# Designing a nanobody against a primase C-terminal 1 domain-containing protein

The target is a primase C-terminal 1 domain-containing protein, possibly just one domain of it, and the binder is a 120-residue nanobody.

Target sequence: MQRGGEGRLMFDDRPDFRPNLTPREIFQLGSFGGTYWRPIYSSVLSMELSDQHLEFEEWWEGIPSSFLTSEVYDKSVNRFGVKSGTSLEMWESKGWISSEDPYGWVQWYCRFFSGRRGPDDDRQIKRWKSFAGERGRFRSQLIKKVIAREAGFDDDSVSPVIRQSLQHWGYRLTESDFDKAALRLWEKSF

Starting nanobody: QVQLQESGGGLVQAGGSLRLSCAASGSDFIIKAVDWDRQAPGKQRELVATILSRDVANYADSVKGRFTISRDNAKNTVYLQMNSLKPEDTAVYYCNAGIRFSDGSRRYYWGQGTQVTVSS

Computed backbone of the complex, before any changes:
Amino acid sequence: MQRGGEGRLMFDDRPDFRPNLTPREIFQLGSFGGTYWRPIYSSVLSMELSDQHLEFEEWWEGIPSSFLTSEVYDKSVNRFGVKSGTSLEMWESKGWISSEDPYGWVQWYCRFFSGRRGPDDDRQIKRWKSFAGERGRFRSQLIKKVIAREAGFDDDSVSPVIRQSLQHWGYRLTESDFDKAALRLWEKSF
Amino acid sequence: QVQLQESGGGLVQAGGSLRLSCAASGSDFIIKAVDWDRQAPGKQRELVATILSRDVANYADSVKGRFTISRDNAKNTVYLQMNSLKPEDTAVYYCNAGIRFSDGSRRYYWGQGTQVTVSS
Repeated sequence: MQRGGEGRLMFDDRPDFRPNLTPREIFQLGSFGGTYWRPIYSSVLSMELSDQHLEFEEWWEGIPSSFLTSEVYDKSVNRFGVKSGTSLEMWESKGWISSEDPYGWVQWYCRFFSGRRGPDDDRQIKRWKSFAGERGRFRSQLIKKVIAREAGFDDDSVSPVIRQSLQHWGYRLTESDFDKAALRLWEKSF
Repeated sequence: QVQLQESGGGLVQAGGSLRLSCAASGSDFIIKAVDWDRQAPGKQRELVATILSRDVANYADSVKGRFTISRDNAKNTVYLQMNSLKPEDTAVYYCNAGIRFSDGSRRYYWGQGTQVTVSS
């Protein structure tokens, strides 16, 4: 894994997966209202799980436990000060949670970032692409709103809920990604 | 390269006990997390127990109170103590370890499995 301009992460074996926030950065910036690694009951595994963040303990040095394992969602922990996302219970009920990663996509991302490779990677990368990829729903919605408001790509007042959601998917809008997408949209309207 | 070797399986009567071992061979690594999984014939593999750093352990509902996972860092070995065994515990048991090497890289390894058979 190499790190390029604007924080871009490059995985040689999966060039189609291009997040730009590391697992540490997702949590250091404030995500999931501080609750991602809370104790849970996993219906997929039929077991209680706690302290699963300790698999990557060294990554969290200096990050308060209120950003990692809180049992109470606090939107003020979130980088953009807003609540975003849906519950783990809803994902489980839809069959979207793999027994290999009972906490969901970010747990998969931590393990993938660490070098784990497995049969579920295609599904997890496809999911990232559909929300946060170059043509993903959340990235596209954000870019269109920034254009409509005639704002800078980095104006956090524009669509903070979408920006918080993208952060949970390991992505922050960059100038180069915005400029490329804005040019495409301009060309399409002519 | 790291290799994982499970041992300690066998045939036991219901109510009996077994202790499984998962020994990691090799050098210049730290074991970060170990899972014990099991797979019965015709069934999907299921997670039984996990042990993390600081010896934090978690257990599936089906084994909680009967099984204990532990480790001995000096021997690079993780144990699964299985008490009050039931016929339903019959399966091949596998260990899976997340390993961190001195260069900071991580890899995940599976053992070959050890058979546990619990007769009624």

The site runs from strand and loop residues (Tyr41 and Leu45 to Asp51) into an acidic helical stretch (Gln52 to Glu58), with Arg111, Ser114 and Arg116 alongside. Numbering is sequential along each chain and follows no antibody scheme.

Every structure and every effect on binding here is a computed prediction, not a measurement. Each variant is built on and compared with the best design so far, called the template. Changes always refer to the nanobody.

## CDR2 and CDR3 along the acidic helix

V56Y replaces a CDR2 valine that rests on target Leu54. The predicted effect on affinity is detrimental. The tyrosine reaches both Leu54 and Asp51, and binder Leu52 also meets Asp51. The added contacts don't explain the loss, though the ring may be too bulky here.

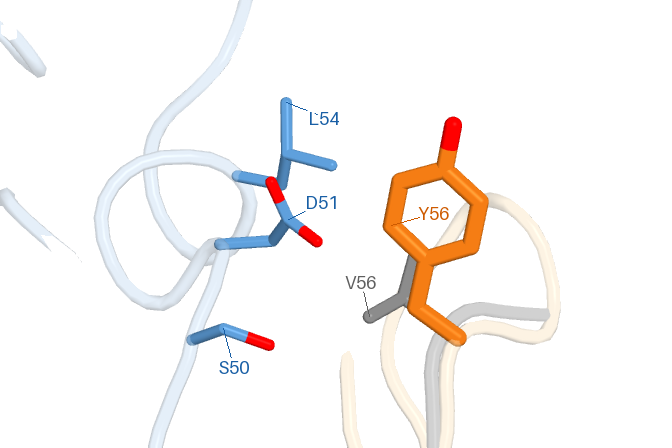
V56Y near target Ser50, Asp51 and Leu54, with the old side chain in gray, the new one in orange and target residues in blue. Each close-up shows one of several predicted models, with close polar atoms joined by dashes; the text counts only contacts that most of the models share.

R100Y removes a CDR3 arginine that forms a salt bridge with target Glu58. The computed call on binding is neutral, so the template stays. Tyr100 only grazes Glu55, Phe56 and Glu58. Binder Arg106 and Tyr108 lose polar contacts with these glutamates, while Arg106 gains a hydrogen bond to Ser114. The original salt bridge appears dispensable.

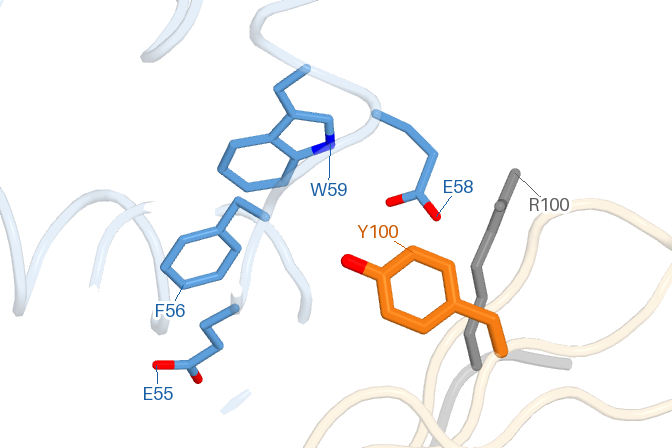
R100Y with target Glu55, Phe56, Glu58 and Trp59.

S53P and R106N come together. Ser53 in CDR2 hydrogen-bonds to target Glu57 and the Leu54 backbone. Arg106 in CDR3 pairs with Glu58, bonds to the Glu55 backbone and lies against Phe56 and Ser114. The predicted outcome is a gain of affinity, and this becomes the template. Pro53 sits against Leu54 and Glu57, and Asn106 hydrogen-bonds to Ser114. Proline may stiffen the loop while covering the leucine, but the credit can't be divided between the changes.

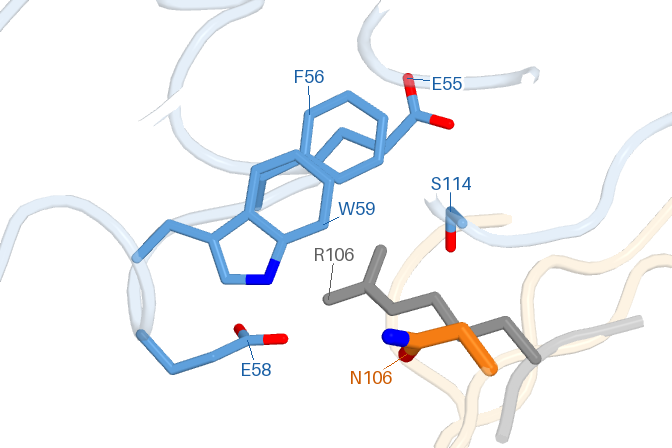
R106N with target Glu55, Phe56, Glu58, Trp59 and Ser114.

The next variant pairs R54V with N106Q. Arg54 in CDR2 touches target Leu54 and forms a salt bridge with Glu57, while Asn106 bonds to Ser114. The expected effect on affinity is detrimental. Val54 keeps only the Leu54 contact, and Gln106 touches Ser114 without the hydrogen bond, which binder Tyr108 picks up. Binder Pro53 and Val56 both leave Leu54, so a displaced CDR2 may contribute.

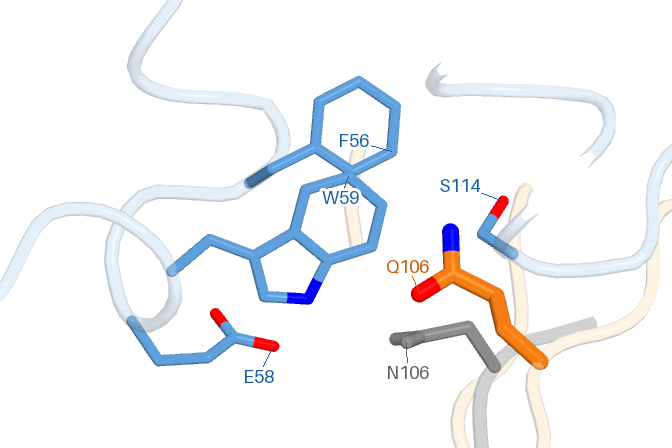
N106Q with target Phe56, Glu58, Trp59 and Ser114.

## CDR1 and the Glu55 region

A33K lengthens a CDR1 residue that scarcely reaches target Glu55. The modelled effect on binding is favorable, and Lys33 is carried forward. It lies against Glu55 with no salt bridge evident, and brings its positive charge close to target Arg111. The added packing probably outweighs any repulsion.

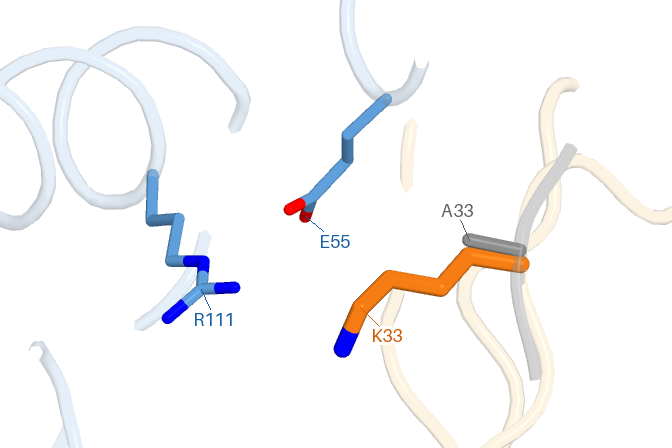
A33K with target Glu55 and Arg111.

K33M and N106S replace that lysine on Glu55 and the asparagine resting on Ser114. The prediction is essentially no change in affinity, and neither is kept. Met33 still covers Glu55, without the charge near Arg111, and Ser106 still touches Ser114. This suggests that length matters more than charge at position 33, although the two changes could offset each other.

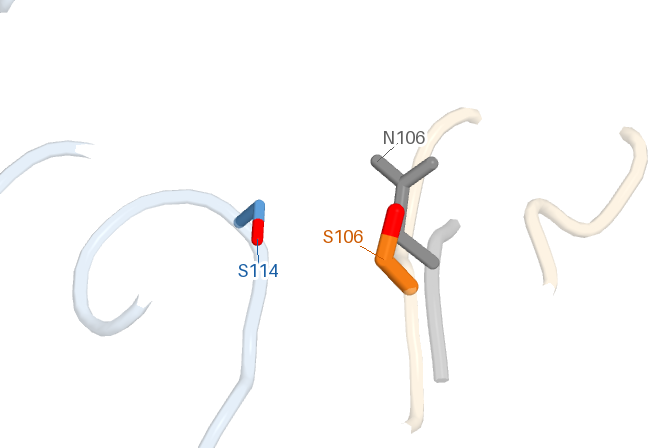
N106S with target Ser114.

## The CDR2 loop over Leu54 and Glu57

P53G removes the ring that sits on target Leu54 and Glu57. The predicted effect on affinity is detrimental. Glycine makes no lasting contact, binder Arg54 loses both Leu54 and its Glu57 salt bridge, and binder Lys32 loses a hydrogen bond to the Glu55 backbone. Proline likely holds its neighbors in place as well as making its own contacts.

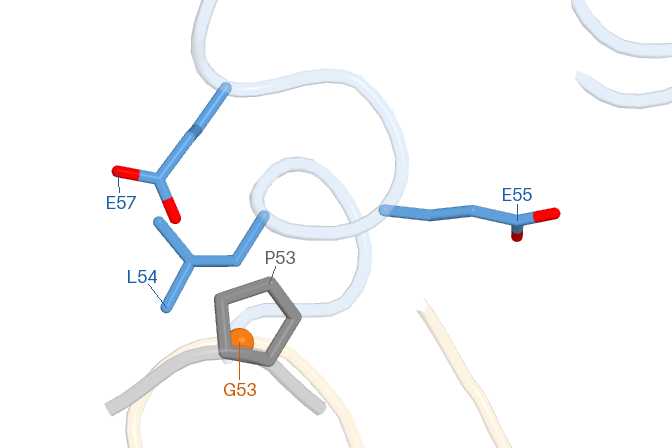
P53G with target Leu54, Glu55 and Glu57.

P53Y puts an aromatic side chain in place of the same proline. The computed call is unfavorable for binding. Tyr53 only brushes Glu57, binder Val56 leaves Leu54, and binder Asn58 trades its hydrogen bonds to Ser50 for one to the Glu48 backbone. Extra size apparently can't replace proline's compact, constrained shape.

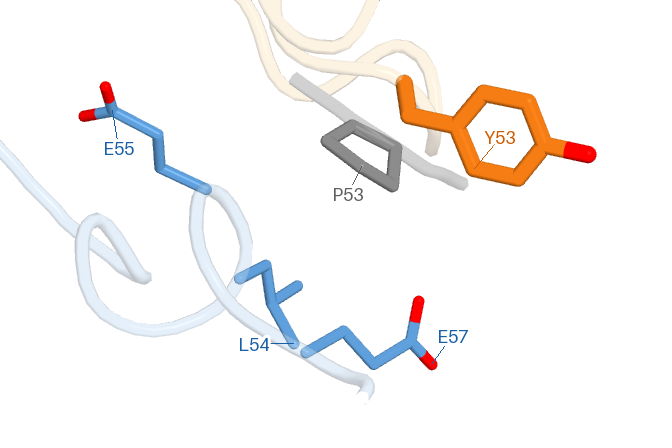
P53Y with target Leu54, Glu55 and Glu57.

P53W and R54F replace both CDR2 residues that contact target Leu54 and Glu57. The predicted outcome is a large loss of affinity. Trp53 touches only Glu57, and Phe54 lies against both residues but cannot form the salt bridge. Binder Leu52 gains contact with Leu54, while Lys32, Val56 and Asn58 lose contacts. Losing proline probably contributes, as in the single changes, but the share due to R54F is unknown.

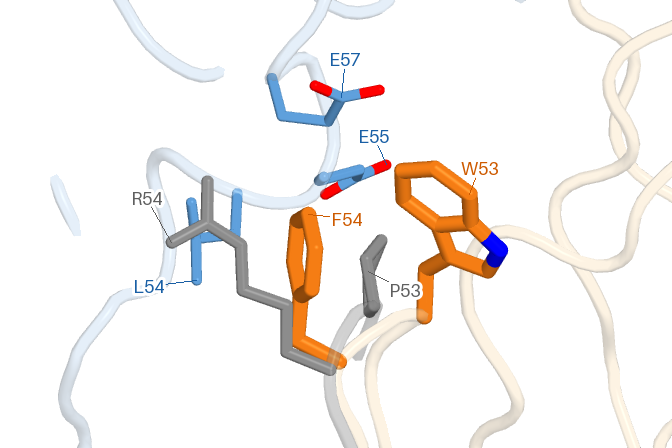
P53W and R54F with target Leu54, Glu55 and Glu57.

## CDR3 and CDR2 on either side of Glu55

G98H adds a side chain at a CDR3 position that has no steady contact with the target. The expected effect on affinity is beneficial, making this the new template. His98 hydrogen-bonds to Glu55 and nestles against it and Phe56. Binder Tyr108 gains contact with Arg111, although Lys32 loses its bond to the Glu55 backbone. Histidine seems to fill unused space with a ring that suits both a carboxylate and an aromatic neighbor.

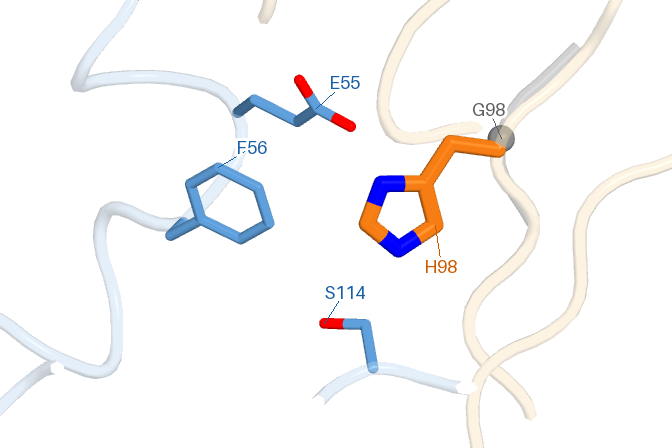
G98H with target Glu55, Phe56 and Ser114.

T50Q extends a CDR2 threonine that only skims target Met47 and Gln52. The modelled effect on binding is neutral, and Thr50 stays. Gln50 hydrogen-bonds to Gln52, but binder Asn58 loses its own bond to that residue and Val56 slips off Leu54. It looks like an even trade.

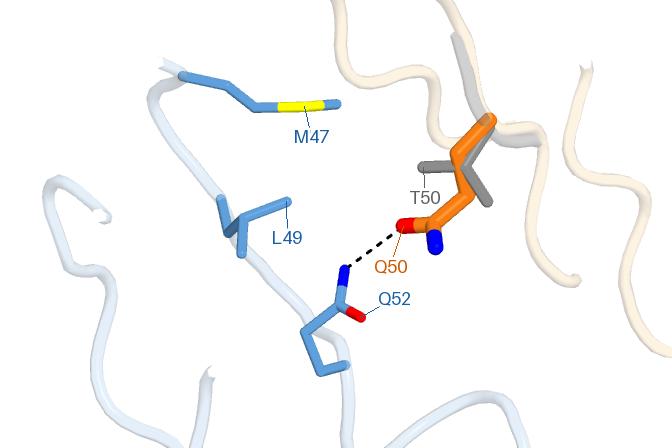
T50Q with target Met47, Leu49 and Gln52.

L52M comes with Y108N. Leu52 in CDR2 rests on target Gln52 and Glu55, while Tyr108 in CDR3 hydrogen-bonds to Glu55 and lies against Arg111 and Arg116. The prediction is a loss of affinity. Met52 keeps the leucine's contacts, but Asn108 hardly reaches even Arg116. That makes the missing tyrosine the likelier cause, though it isn't isolated.

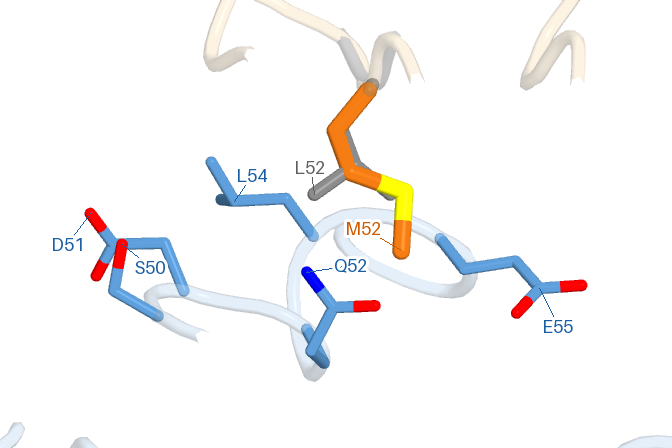
L52M with target Ser50, Asp51, Gln52, Leu54 and Glu55.

V56N makes a polar substitution for the valine, which now touches target Asp51 and Leu54. No effect on affinity is expected, and the template stays. Asn56 keeps both contacts, and binder Leu52 also reaches Asp51. Given the tyrosine result on the starting design, modest size may matter more here than hydrophobicity.

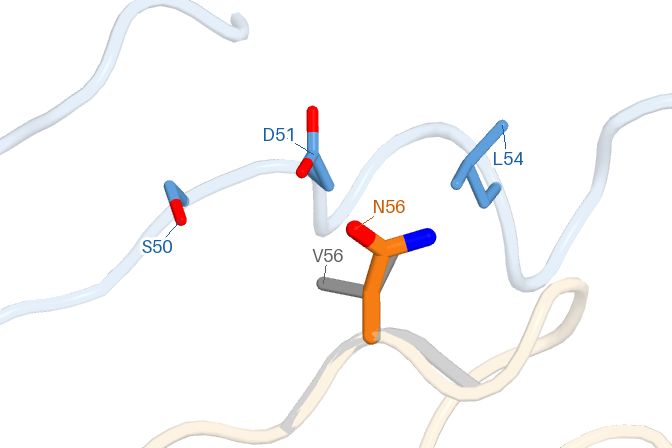
V56N with target Ser50, Asp51 and Leu54.

R54Y replaces the arginine that touches target Leu54 and pairs with Glu57. The computed call on binding is neutral, so Arg54 stays. Tyr54 lies against both residues and hydrogen-bonds to Glu57. Binder Lys32 takes up a salt bridge with Glu57, and Tyr108 reaches Ser114. With that possible compensation, a hydrogen-bond donor seems able to stand in for the charge.

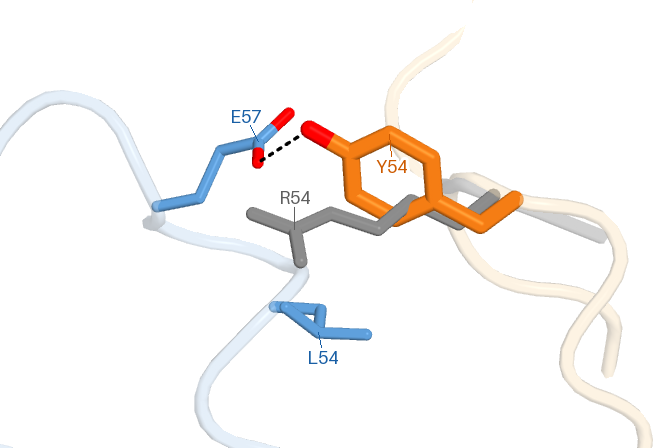
R54Y with target Leu54 and Glu57.

## The edges of the site

Y59T and N106L alter opposite sides of the interface. Tyr59 in CDR2 lightly touches target Met47 and Glu48, and Asn106 rests on Ser114. The predicted outcome is a loss of affinity. Thr59 grazes Met47, and Leu106 still meets Ser114. Binder Ala60 gains contact with Met47 and Lys32 pairs with Glu57, but Asn58 loses its bond to the Ser50 backbone. That lost bond may matter, though the contacts don't single out either change.

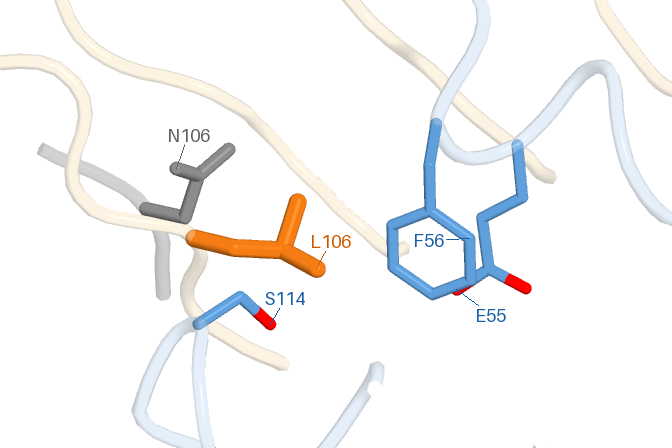
N106L with target Glu55, Phe56 and Ser114.

K33G and Y108L replace the lysine lying on target Glu55 and the tyrosine that bonds to Glu55 and touches Arg111 and Arg116. The predicted effect on affinity is strongly detrimental. Gly33 has no steady contact, and Leu108 keeps only Arg116. Stripping two partners from Glu55 at once is a plausible cause.

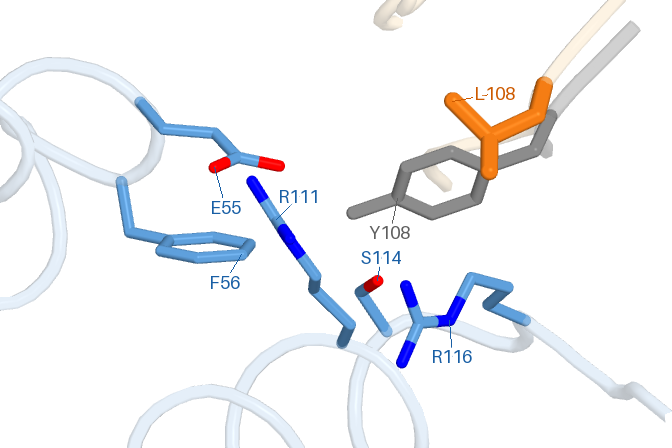
Y108L with target Glu55, Phe56, Arg111, Ser114 and Arg116.

## What this target wants from a binder

The best design carries A33K, S53P, G98H and R106N. It is predicted to bind far better than the starting nanobody, with a confidently modelled interface.

Final sequence: QVQLQESGGGLVQAGGSLRLSCAASGSDFIIKKVDWDRQAPGKQRELVATILPRDVANYADSVKGRFTISRDNAKNTVYLQMNSLKPEDTAVYYCNAHIRFSDGSNRYYWGQGTQVTVSS

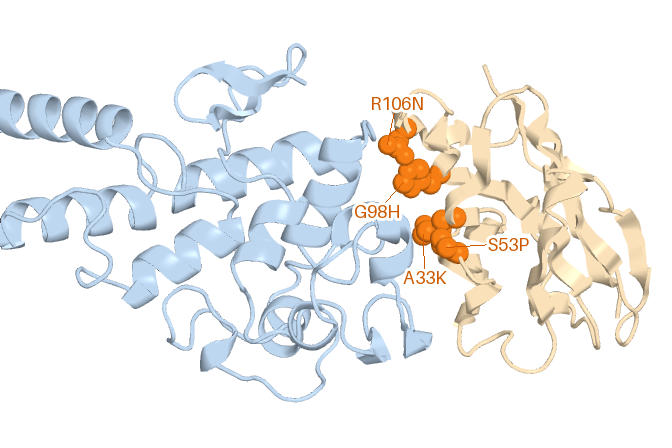
The final complex, with the target in pale blue, the binder in pale orange and side chains that differ from the start as orange spheres.

The predictions favor surrounding target Glu55. That means a long side chain at binder position 33 (lysine, or probably methionine), histidine at 98, and tyrosine at 108, whose hydroxyl reaches Glu55 while the residue also lies against Arg111 and Arg116.

Over target Leu54 and Glu57, they favor proline at binder position 53, a side chain at 54 that can pack and donate a hydrogen bond (arginine or tyrosine), and a modest one at 56 (valine or asparagine). Small polar residues appear to suit position 106 beside Ser114, though it is never varied alone.

Binder Leu47, Asn58 and Asp61 contact the target's strand and loop region, and Lys32 pairs with Glu58, but none of them is varied, so their importance is untested.

The predictions argue against glycine or large aromatics at 53, tyrosine at 56 and, less directly, trimming 33 or 108. They also show little reward for simply matching this acidic site with positive charge: Arg54 and Arg100 can each be replaced with no clear predicted cost.